Q: The target is the ribonuclease P protein component from unclassified Gammaproteobacteria.

Target sequence: MSLRRAGPRDASACPSSGVPGRRKRFAKQSRLDHPLEFKRVFRSSHRSVDRLFVAVARVNDKEQARLGLAISKKWVKKAVVRNRLKRQIRESFRKHQTQLAGLDIVVMTNRAPGQPSNKQISESLQNHWLTLLKKCEQSSSQ

Starting nanobody, numbered sequentially along the chain: QVQLQESGGGLVQAGGSLRLSCAASGNLDDLLFIGWYRQAPGKEREFVAAIFGDGLIDYADSVKGRFTISRDNAKNTVYLQMNSLKPEDTAVYYCASLETGYWGQGTQVTVSS

A: Every structure and outcome here is computed, with no binding measurements behind it.

Q: The first variant combines D30P and E99G. The binder's D30, in CDR1, forms a salt bridge with the target's R111, while E99, in CDR3, grazes V49 and N110. Is this a better binder than the starting design?

A: No, it is predicted to be far poorer, with no reliable pose. Proline removes a charge and glycine loosens a loop, so either could be responsible.

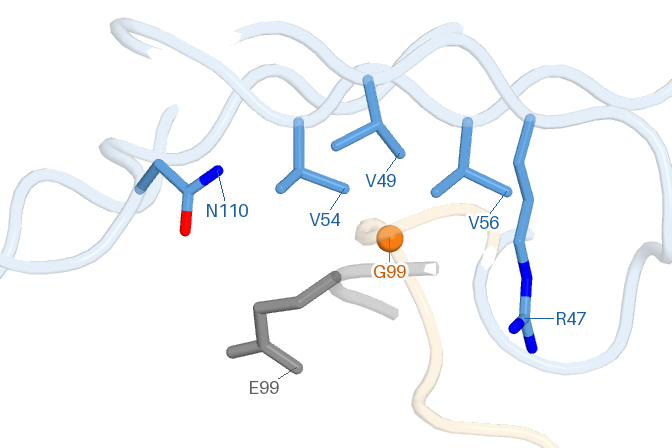
E99G overlaid on the earlier pose near V49 and N110, with the old side chain gray, the new one orange and target residues blue. Throughout, dashed lines are the polar contacts of just the one model drawn; only those that persist from model to model count as bonds in the text.

Q: Would F33I with D58W be worth keeping? F33, in CDR1, brushes the target's F42 and R47, and D58, in CDR2, pairs with R43.

A: No, predicted binding declines sharply, and the pose is uncertain. Tryptophan cannot form the salt bridge, though F33I may also contribute.

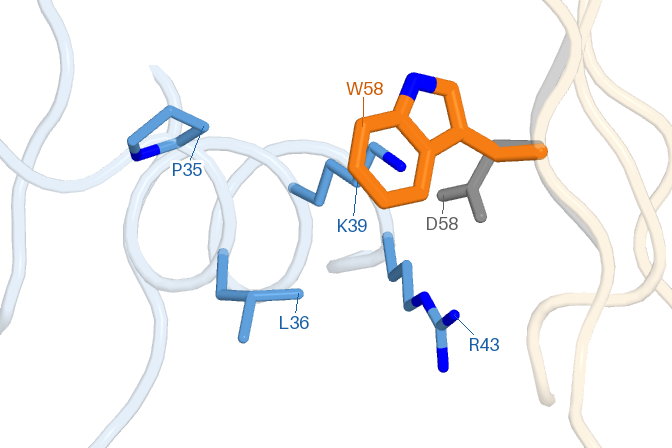
D58W overlaid on the earlier pose near the target's K39 and R43.

Q: F52, in CDR2, rests against the target's F42. Would dropping F52W mean missing a better binder?

A: No, it is predicted to bind far worse. No dependable pose emerges, perhaps because the larger ring does not fit.

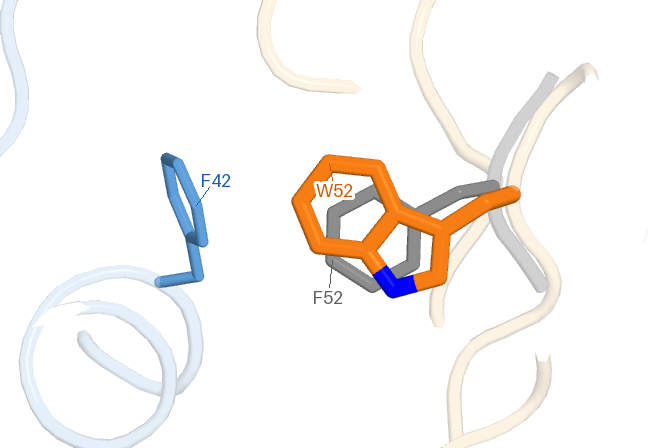
F52W overlaid on the earlier pose beside the target's F42.

Q: L56, in CDR2, has no stable contact with the target. Does L56D make a better binder?

A: Yes, predicted binding improves, making this the best design so far. D56 forms a salt bridge with the target's K39, apparently putting an idle position to use.

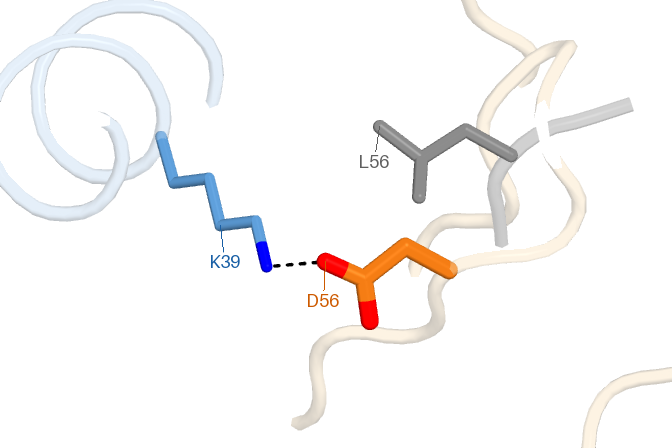
L56D beside the target's K39.

Q: In that design, F33 lies against the target's F42. Is F33H worth adopting?

A: Not especially; predicted binding barely changes, so F33 stays. Histidine keeps the F42 contact, suggesting another flat ring can serve. The binder's D54 also gains a salt bridge with K39, without evident net benefit.

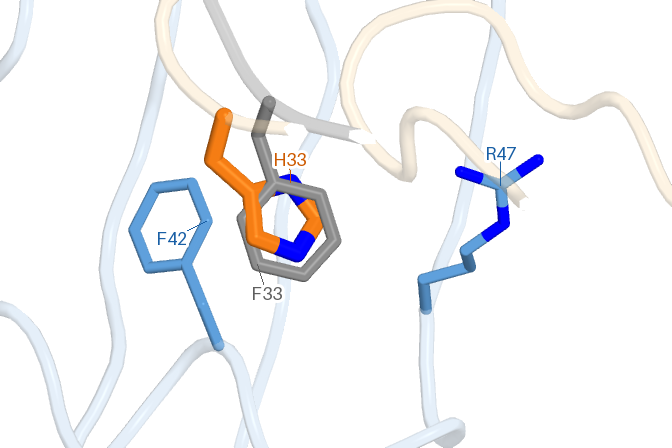
F33H near the target's F42 and R47.

Q: F33K with D58Q changes the residues contacting the target's F42 and R43. Would skipping it lose a better binder?

A: No, expected binding falls steeply, without a trustworthy pose. Losing an acid and adding a lysine probably suits this basic surface badly, but their effects cannot be separated.

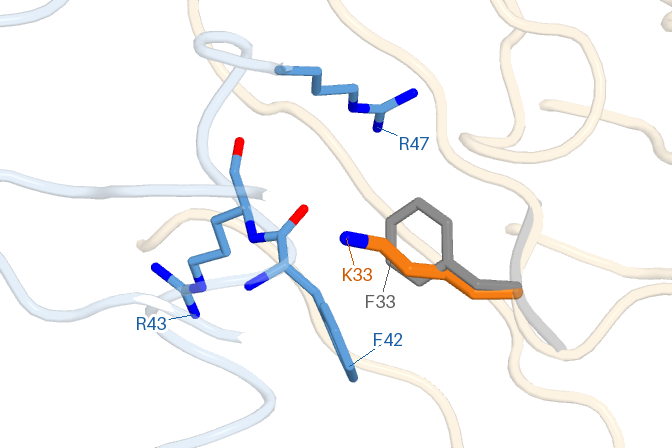
F33K overlaid on the earlier pose near the target's F42, R43 and R47.

Q: In CDR3, S97 makes a backbone hydrogen bond with the target's R47, and T100 grazes that arginine. Does S97Q with T100L beat the best design so far?

A: No, it is modelled as poorer. Q97 loses the bond and only brushes R47 and R111, L100 skims V49, and the binder's F52 loses contact with K39. The bulkier residues may unseat the loop.

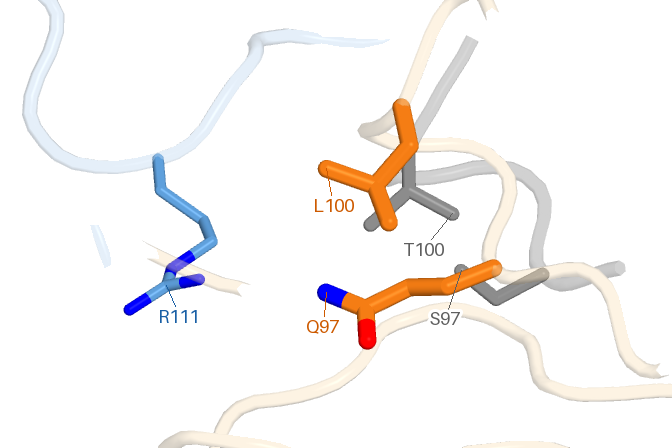
S97Q and T100L, with the target's R111.

Q: Would D58P, replacing the partner of the target's R43, be worth keeping?

A: No, predicted binding declines greatly, with no convincing pose. Proline removes the charge and constrains the backbone, and both could matter.

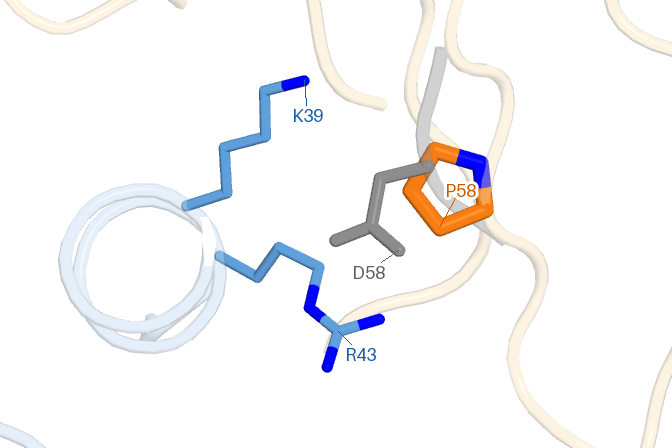
D58P near the target's K39 and R43.

Q: S97 bonds to the target's R47, and L98 packs against F42 and M108. If I drop S97D with L98Y, do I miss an improvement?

A: No, it is predicted to bind much worse. D97 keeps the backbone bond, but Y98 sits against V54 instead. Losing leucine's hydrophobic fit is a plausible cause, though the aspartate may share the blame.

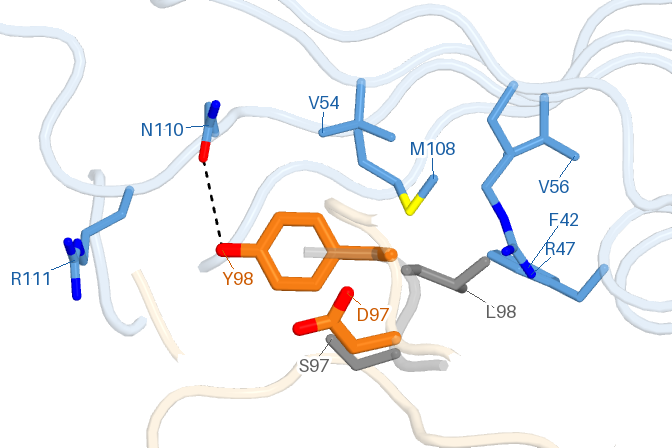
S97D and L98Y near the target's F42, R47, V54 and M108.

Q: F33 touches the target's F42, while I57, in CDR2, has no steady partner. Is F33W with I57T a better binder?

A: Yes, by prediction, and both replacements carry forward. W33 keeps the F42 contact, and T57 makes a backbone hydrogen bond with K39. The binder's L32 now meets M108, and its framework Y37 bonds to R43's backbone. The whole face may sit more snugly, but neither replacement can be credited alone.

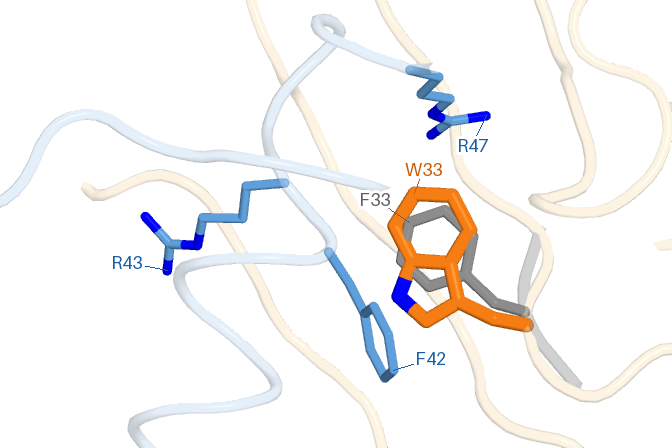
F33W near the target's F42, R43 and R47.

Q: D30 now pairs with the target's K74 and touches W75, while D56 pairs with K39. Is D30M with D56L worth adopting?

A: No, computed binding declines. M30 rests on R111 and L56 has no stable contact. The binder's L32 shifts from M108 to W75, and F52 leaves K39. Losing both salt bridges is the likely cost, consistent with the earlier gain from L56D.

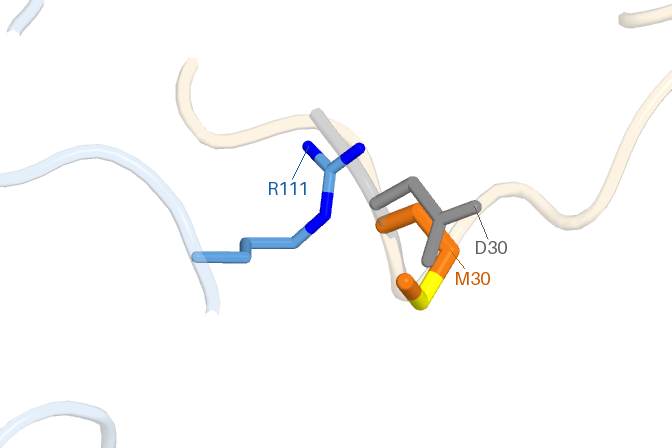
D30M beside the target's R111, with the old binder overlaid on the new pose.

Q: F52 lies against the target's K39 and F42, and S97 bonds to R47. Would omitting F52V with S97N sacrifice a better binder?

A: No, predicted binding is far weaker. N97 keeps the backbone bond, but V52 loses its contacts, as do the binder's L32 with M108, and T57 and D58 with K39. Its framework E44 and R45 instead meet the target's S139 and S45. This suggests a shifted pose, possibly because valine cannot fill the ring's place.

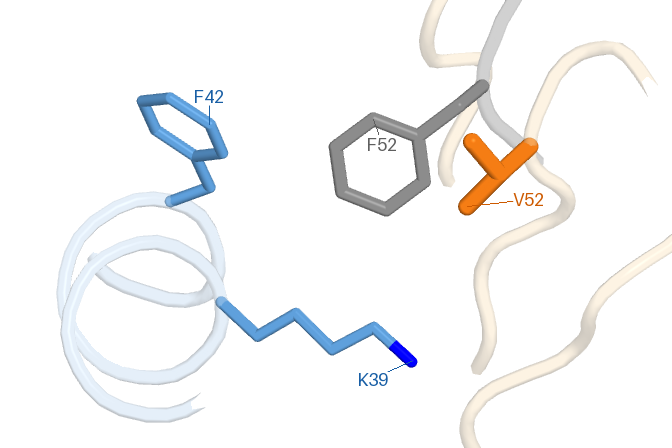
F52V near the target's K39 and F42.

Q: L32, in CDR1, touches the target's M108, while D58 lies against K39 and pairs with R43. Does L32I with D58E bind better?

A: No, it is predicted to be poorer. E58 forms salt bridges with both K39 and R43, but I32 only grazes M108, and the Y37 and T57 bonds to R43 and K39 disappear. An extra charge pair seemingly cannot offset the disturbed fit.

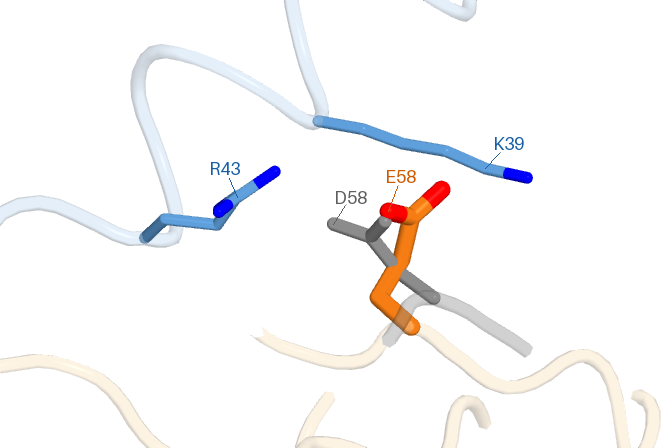
D58E with the target's K39 and R43.

Q: Would D58W alone be worth keeping, in place of those contacts with the target's K39 and R43?

A: No, predicted binding drops sharply, and no reliable pose remains. This replacement is damaging even without F33I, probably through lost charge and added bulk.

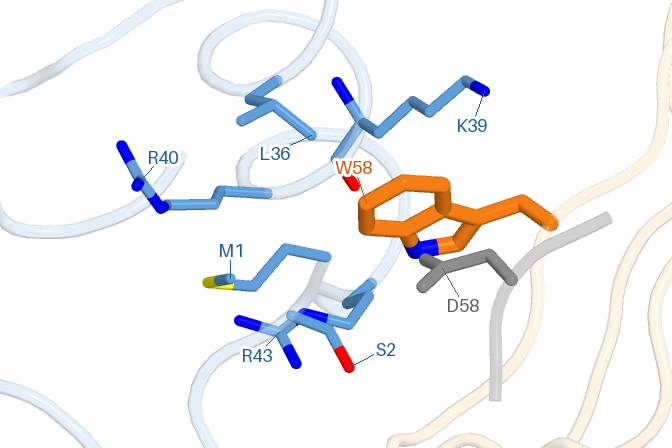
D58W near the target's L36, K39, R40 and R43.

Q: S97 still has its backbone bond with the target's R47. Would dropping S97A mean missing a better binder?

A: Yes, keep it; it is predicted to bind better and becomes the best design so far. A97 only brushes R47, and the binder's L32 loses M108, so the contacts do not explain the gain. Small size may help, since every larger residue tried here fared worse, though always alongside another replacement.

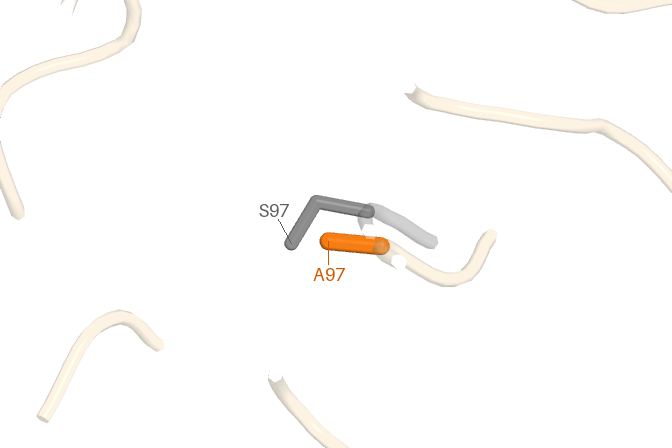
S97A, with no target residue close enough to be drawn.

Q: F52 contacts the target's K39 and F42, and D56 pairs with K39. Is F52L with D56I a better binder?

A: No, modelled binding is poorer. Neither new residue holds a steady contact, and T57 loses its K39 bond, although the binder's Y37 gains packing against R47. These aliphatic side chains apparently cannot stand in for the ring and the acid.

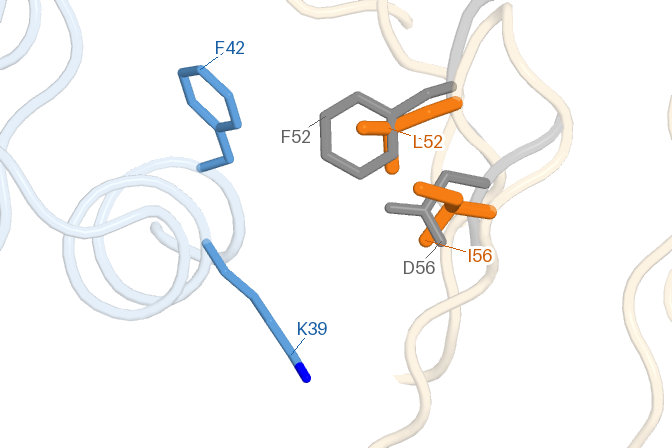
F52L and D56I near the target's K39 and F42.

Q: G53, in CDR2, has no stable contact, and G101, in CDR3, skims the target's V49. Is G53S with G101V worth adopting?

A: Yes, predicted binding improves, so both stay. V101 packs against V49 and the binder's L98 gains a backbone hydrogen bond with R47, while E99 loses contact with V54. The new hydrophobic contact is a plausible reason, though S53, still without a partner, could help by stiffening its loop.

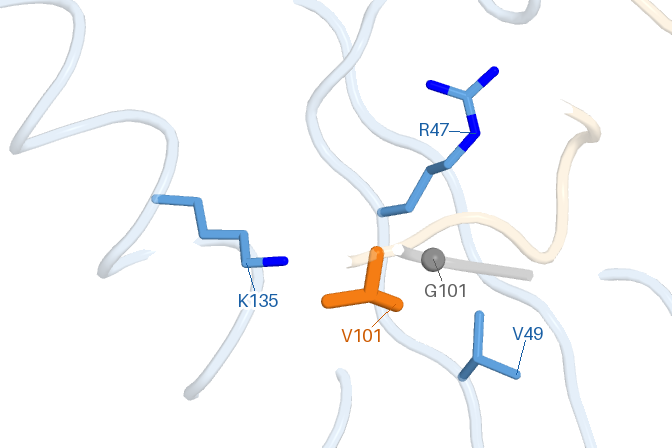
G101V near the target's R47, V49 and K135.

Q: Which design is best overall?

A: That last variant, carrying F33W, G53S, L56D, I57T, S97A and G101V. It is predicted to bind far better than the start, with a confidently modelled interface.

Final sequence: QVQLQESGGGLVQAGGSLRLSCAASGNLDDLLWIGWYRQAPGKEREFVAAIFSDGDTDYADSVKGRFTISRDNAKNTVYLQMNSLKPEDTAVYYCAALETVYWGQGTQVTVSS

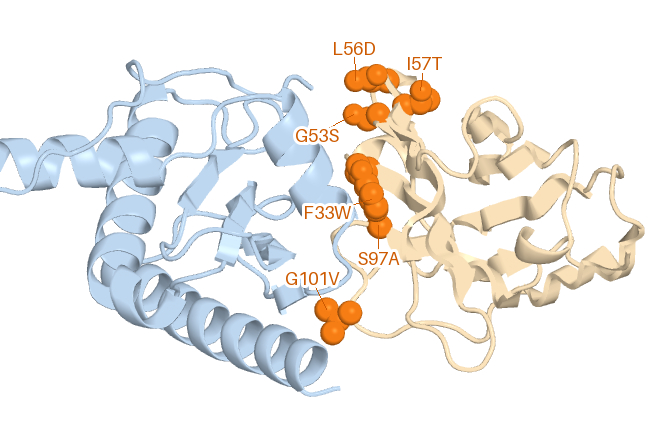
The final complex, with the target pale blue, the binder pale orange and side chains differing from the start as orange spheres.

Q: What does this target want from a binder?

A: The predictions favor acids around a hydrophobic center. The binder's D56 pairs with the target's K39, D58 with R43, and D30 with K74 and R111. The target's F42 gathers L32, W33, F52 and L98, with a ring favored at binder position 33 and phenylalanine specifically at 52.

In CDR3, the predictions favor a small residue at 97, leucine at 98 and valine at 101 against the target's V49. Backbone hydrogen bonds link the binder's T57 to K39, Y59 to R43, and A97 and L98 to R47. Framework Y37, F47 and W103 also contact the target's stretch from F42 to R47.

They argue against removing those acids, enlarging or shrinking F52, and putting tryptophan or proline at 58. Bulk at 97 also looks unfavorable, though that evidence comes only from paired replacements.